Engineer: How does a binder grip a helix crowded with arginines and lysines, whose charged tips sit on long, greasy stems? That is the problem at this site on an HPF/RaiA family ribosome-associated protein from Flavobacteriaceae.

The target: MNVRIEYIQMPVSESMNTKVRRKLDKLVKKFDSIVKAEVTFKQDNDPAGQGKSCAIEVHAPGARLYVRSYSDNFEKSLNESTRDLKRKLRKRKTAMQRHRGVTP

The starting minibinder: MSEEERRRERRKELIKLYSEIIDILRLIYDIMDEIFDFLIKILKNIIKNNPGSELGKIASILLSIVISLALIFMEIMDRIIEEVKRRKRRAQ

A model of the two together, with the target as the first chain:
């Protein structure tokens, strides 16, 4: 799987890169149709300090899935985005079972 | 405590509440997904083990119904989770 990690106007963090790759690796093991993933970390203006965002875009055959989460911590945002991405992947898997079923 | 500190504290509590609601919704989603996945597996096994039989035909109809219900459930949960996420974002 091709993974691209982007940091918008902020320094690259190798510890965060490792966490991203670990989380995406788990998803690829459960959802074997993932072709490409793009992860974007960005600090938005937010007076409450909740502007640390993580967006994940995943490309799979016939689908492009996108999630984004905001929090006060980039790792928390990554965790939330990963959970939402997993939910969307499960929905896609169920929809594909309708097309791959043994119904007459 | 100043008025600004009180507002910031209330905002933090509201954000925490929305986060807890989202976590509960994700948990419900995961449980129901496991139930639907189990039912789908059972029905597929019945179809596989009873080719060309009336039992296999009935299981095929039930499988289609269960898959449709699972997708409706997932769509509804997606909408609810995204709405709570929007409200959390607005509280920030």
């Amino acid at each position: 799987m091709n993974v691209r990690i982007e940091y918008i106007q902020m320094p690259v963090s190798e510890s965060m890169n490792t966490k991203v790759r670990r989380k995406l690796d788990k998803l690829v093991k459960k959802f074997d149709s993932i072709v490409k993933a793009e992860v974007t970390f960005k600090q938005d203006n937010d007076p409450a300090g909740q502007g640390k965002s993580c967006a994940i875009e995943v490309h799979a055959p016939g689908a492009r899935l996108y999630v984004r989460s905001y929090s006060d911590n980039f790792e928390k945002s990554l965790n939330e985005s990963t959970r939402d991405l997993k939910r969307k992947l499960r929905k896609r898997k169920t929809a594909m079972q309708r097309h791959r079923g043994v119904t007459p | 405590m100043s008025e600004e500190e009180r507002r910031r504290e209330r905002r933090k509590e509201l954000i925490k509440l929305y986060s807890e609601i989202i976590d509960i919704l994700r948990l419900i989603y995961d449980i129901m997904d496991e139930i639907f996945d189990f039912l789908i597996k059972i029905l597929k096994n019945i179809i596989k083990n009873n080719p060309g039989s009336e039992l296999g035909k009935i299981a095929s109809i039930l499988l289609s119904i269960v898959i449709s219900l699972a997708l409706i459930f997932m769509e509804i949960m997606d909408r609810i989770i995204e709405e709570v996420k929007r409200r959390k974002r607005r509280a920030q």

Analyst: Every structure and binding outcome here is computed, with nothing measured in an assay. Each trial swaps binder residues and is compared with the reference, the best design so far.

Engineer: Is it true that phenylalanine in place of both binder Leu71 and Lys88 would leave binding unaffected?

Analyst: No, predicted binding drops sharply. Leu71 rests on target Thr94 and Ala95, while Lys88 only grazes the target. The variant has no reliable pose, so neither swap can be singled out.

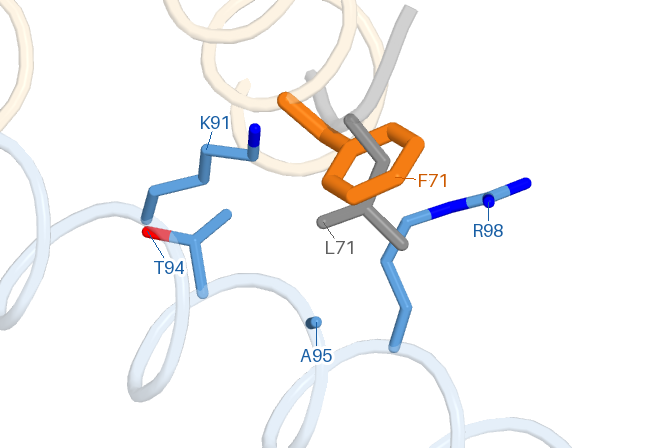
Phenylalanine in place of Leu71, old side chain gray and new orange, with target Lys91, Thr94, Ala95 and Arg98 in blue. In every panel, a dashed line is a polar contact in that particular model; the text follows the consensus of the predictions, so the two can differ.

Engineer: Tell me if proline in place of Asp23, with aspartate in place of Glu75, compromises binding.

Analyst: Yes, it is predicted to weaken. Position 23 loses its salt bridge to target Arg83, while the shorter Asp75 still reaches target Lys91. Proline may also strain the binder's first helix.

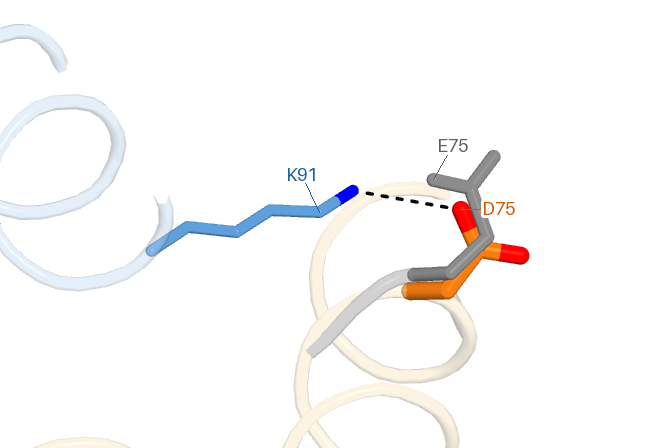
Aspartate in place of Glu75, with target Lys91.

Engineer: What happens with glutamine in place of Ile67?

Analyst: Predicted binding decreases greatly. Isoleucine lies against target Gln97 and Arg98, but glutamine keeps only Arg98. Their stems probably prefer a nonpolar neighbor.

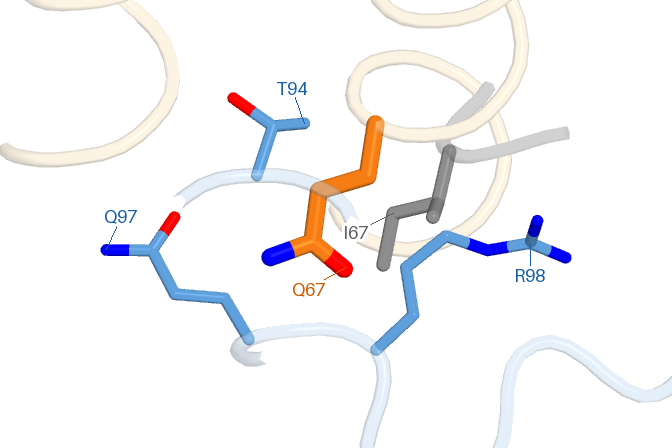
Glutamine in place of Ile67, with target Thr94, Gln97 and Arg98.

Engineer: Would the binder bind better or worse with histidine in place of Lys88 and asparagine in place of Arg89?

Analyst: Far worse, as modelled. Arg89's packing against target Tyr70 goes, and neither new residue holds a contact. The binder shifts, and its Arg26 loses a salt bridge to target Asp84.

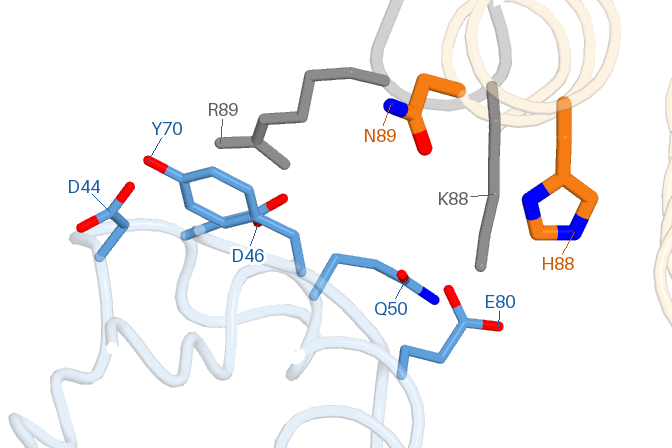
Histidine in place of Lys88 and asparagine in place of Arg89, with target Gln50, Tyr70 and Glu80.

Engineer: Would glutamate in place of Asp30 and alanine in place of Asp78 leave binding unaffected?

Analyst: No, computed binding falls steeply, with no dependable pose. In the reference, Asp30 pairs with target Arg90, and Asp78 with target Arg87 and Lys91. Removing that second acid is a plausible cause, though the trial doesn't isolate it.

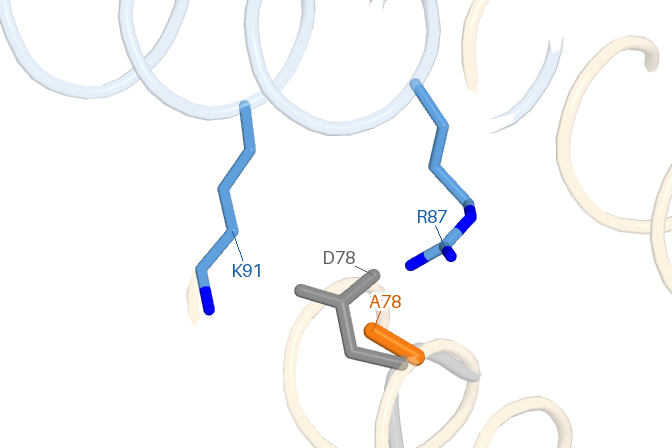
Alanine in place of Asp78, overlaid on the earlier pose, with target Arg87 and Lys91.

Engineer: Does histidine in place of Ile40, with glutamine in place of Lys88, compromise binding?

Analyst: Yes, predicted binding suffers. His40 makes fuller contact with target Gln97, but position 88 loses its light touch on target Tyr70 and Glu80, and binder Gln92 stops packing against target Gln50.

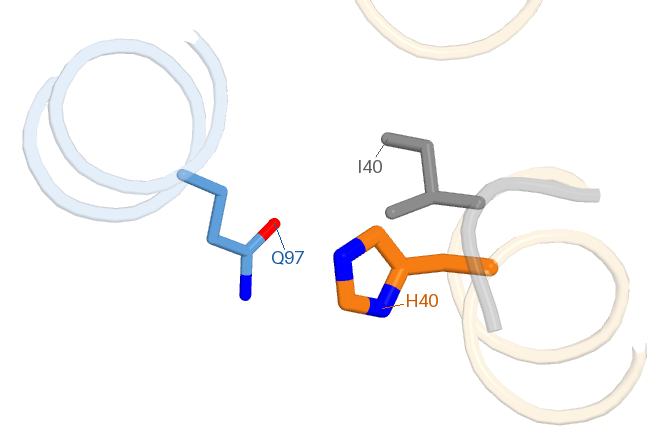
Histidine in place of Ile40, with target Gln97.

Engineer: Suppose alanine goes in place of Leu27 and leucine in place of Ile67. What happens?

Analyst: Predicted binding increases, and both swaps enter the reference. Leu67 keeps target Gln97 and Arg98, Ala27 newly brushes target Arg83, and binder Asp78 gains a salt bridge to target Lys88. Either swap could be responsible.

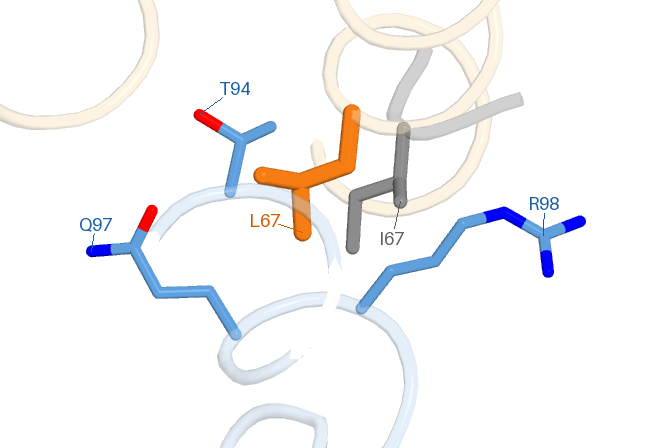
Leucine in place of Ile67, with target Thr94, Gln97 and Arg98.

Engineer: Better or worse after phenylalanine in place of Tyr29?

Analyst: Better, by prediction, so it is carried forward. The ring stays against target Arg87 but gives up the hydrogen bond to its backbone, suggesting the hydroxyl is dispensable. Binder Asp37 gains a salt bridge to target Arg90, while binder Leu71 leaves target Thr94.

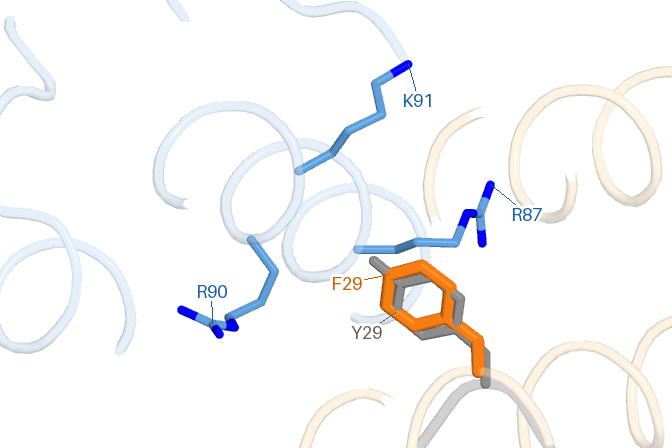
Phenylalanine in place of Tyr29, with target Arg87, Arg90 and Lys91.

Engineer: Is binding unaffected by tryptophan in place of both Asp37 and Leu63?

Analyst: Yes, essentially, in the prediction, so the reference stands. Trp37 forfeits the bridge to target Arg90, while Trp63 covers target Gly101 as well as Leu63's partner, Val102. Loss and gain may cancel.

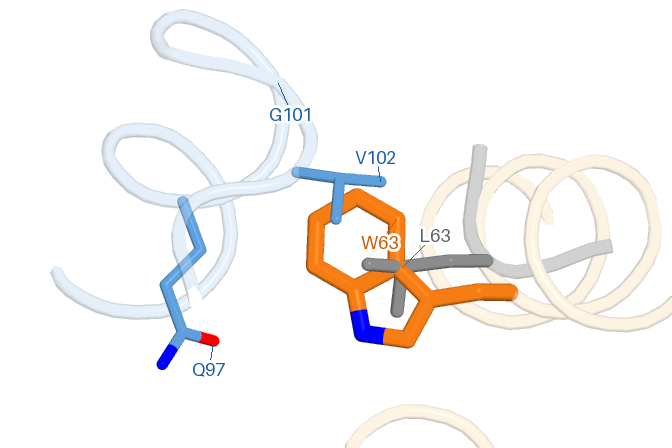
Tryptophan in place of Leu63, with target Gln97, Gly101 and Val102.

Engineer: Tell me if leucine in place of Ala27 and alanine in place of Met74 compromise binding.

Analyst: Yes, the predicted loss is large. Position 27 skims target Arg83 either way. Methionine spans target Lys91 and Thr94, whereas alanine reaches only Lys91, so lost packing is the likelier explanation.

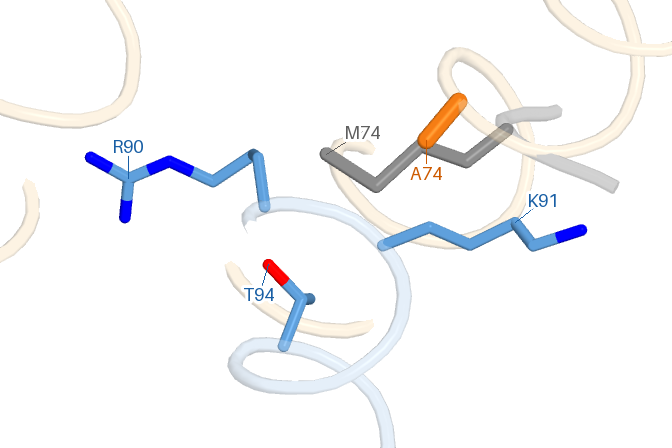
Alanine in place of Met74, with target Arg90, Lys91 and Thr94.

Engineer: What follows from serine in place of Asp78 and glutamate in place of Lys85?

Analyst: Expected binding plunges, and no trustworthy pose emerges. Asp78 bridges target Arg87, Lys88 and Lys91, while Lys85 holds target Asp84 and the Arg68 backbone. Removing one charge and reversing the other could each hurt.

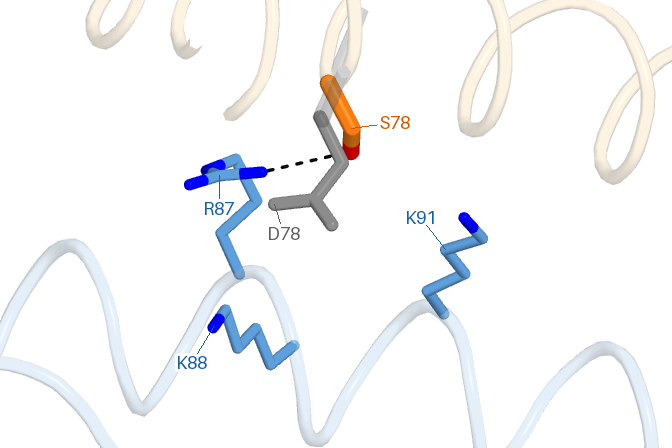
Serine in place of Asp78, with target Arg87, Lys88 and Lys91.

Engineer: Would the binder hold the target more or less tightly with tyrosine in place of Asp23 and asparagine in place of Ile47?

Analyst: Neither, binding is predicted to be similar, and the reference stays. By now position 23 only grazes target Arg83, as tyrosine also does. Position 47 loses just a faint contact with target Val102.

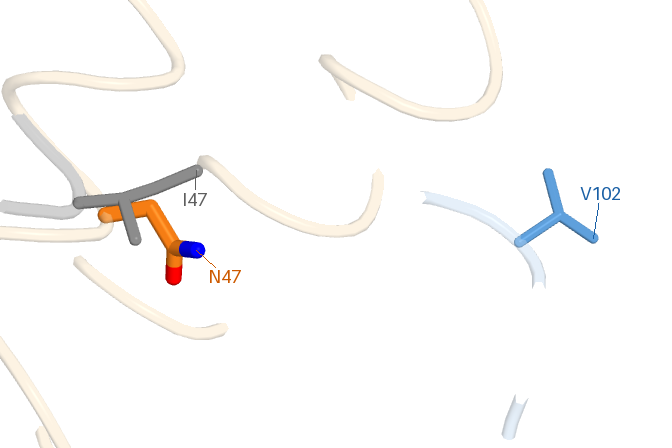
Asparagine in place of Ile47, with target Val102.

Engineer: Is it true that tyrosine in place of Arg26 leaves binding unaffected?

Analyst: No, modelled binding drops a long way. Arginine lies along target Glu80 and Arg83 and forms a salt bridge with target Asp84. Tyrosine keeps Arg83 but offers Asp84 only a hydrogen bond. The positive charge seems valuable despite the target's nearby arginines.

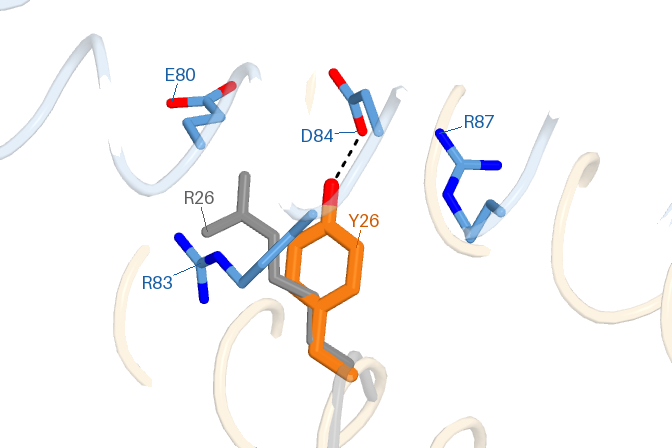
Tyrosine in place of Arg26, the old binder overlaid on the new pose, with target Glu80, Arg83, Asp84 and Arg87.

Engineer: Do tyrosine in place of Leu71 and glutamate in place of Arg89 compromise binding?

Analyst: No, predicted binding is about the same, and neither is kept. Tyr71 retains target Ala95 and Arg98, so a ring can fit there. Glu89 stays against target Tyr70, trading salt bridges with target Asp44 and Asp46 for one with target Arg68.

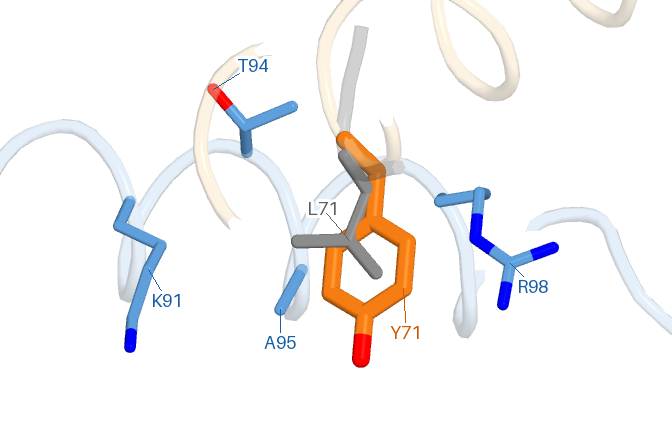
Tyrosine in place of Leu71, with target Lys91, Thr94, Ala95 and Arg98.

Engineer: What happens with glutamate in place of Asp30 and glutamine in place of Asp37?

Analyst: Computed binding increases, making this the reference. Glu30 keeps that position's current partner, target Arg83, which binder Asp23 now bridges too. Gln37 exchanges a salt bridge to target Arg90 for packing against it. The contacts don't settle which swap helps.

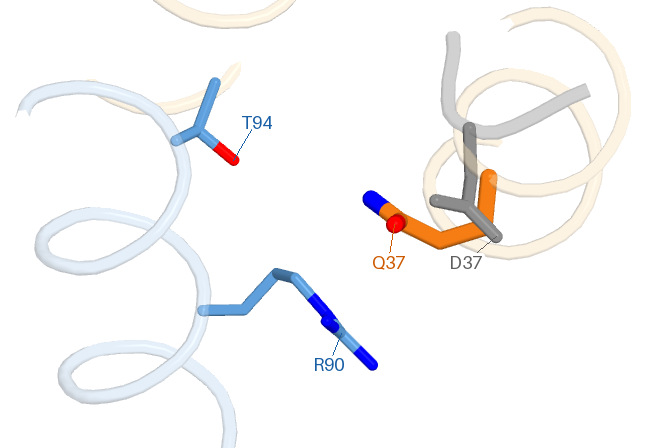
Glutamine in place of Asp37, with target Arg90 and Thr94.

Engineer: Better or worse with alanine in place of Ile15 and lysine in place of Asp78?

Analyst: Much worse, the prediction says, with no convincing pose. Alanine shortens a side chain that rests on target Gln50. Lysine would face target Arg87, Lys88 and Lys91, probably turning attraction into repulsion.

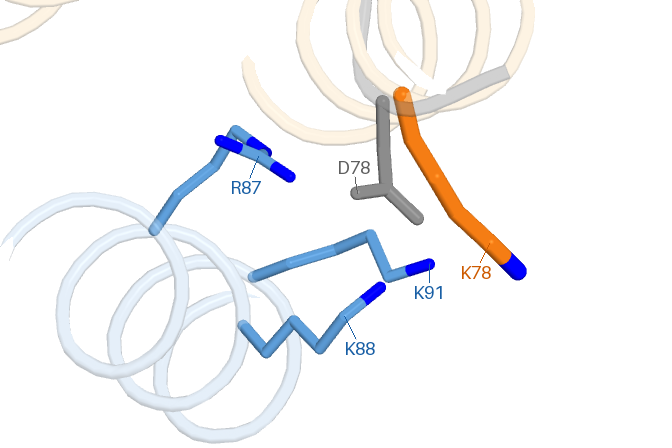
Lysine in place of Asp78, overlaid on the earlier pose, with target Arg87, Lys88 and Lys91.

Engineer: Would glutamine in place of Lys44 and arginine in place of binder Lys88 leave binding unaffected?

Analyst: Yes, predicted binding hardly moves, so the reference holds. Position 44 brushes target Gln97 either way. Arg88 adds a salt bridge to target Glu80 where lysine makes only glancing contacts, yet brings no clear benefit.

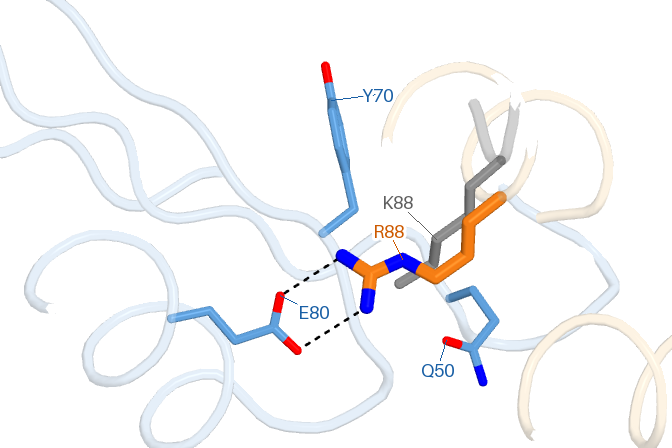
Arginine in place of binder Lys88, with target Gln50, Tyr70 and Glu80.

Engineer: Which design comes out best overall?

Analyst: The one carrying Ala27, Phe29, Glu30, Gln37 and Leu67. It is predicted to bind far better than the start, with a confidently modelled interface.

Its sequence: MSEEERRRERRKELIKLYSEIIDILRAIFEIMDEIFQFLIKILKNIIKNNPGSELGKIASILLSIVLSLALIFMEIMDRIIEEVKRRKRRAQ

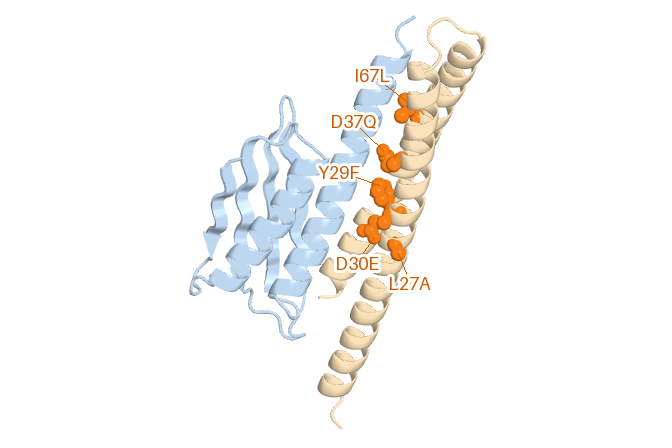
The final complex, target pale blue and binder pale orange, with side chains that differ from the start as orange spheres.

Engineer: So what does this target want from a binder?

Analyst: The predictions favor acids facing its basic helix. Binder Asp78 sits among target Arg87, Lys88 and Lys91, flanked by binder Glu75 and Glu82. Binder Asp23 and Glu30 meet target Arg83, and binder Asp33 meets target Arg90. Target Asp84 calls for positive partners, supplied by binder Arg26 and Lys85.

They also favor nonpolar packing along the target's long side chains, from binder Phe29, Leu67, Leu71 and Met74. Binder position 89 appears to tolerate either charge while it stays against target Tyr70.

On the binder, they argue against glutamine at 67 and tyrosine at 26. Less directly, since the evidence comes from paired swaps, they discourage removing the acid at 78, reversing the charge at 85, shrinking 74 or putting proline at 23.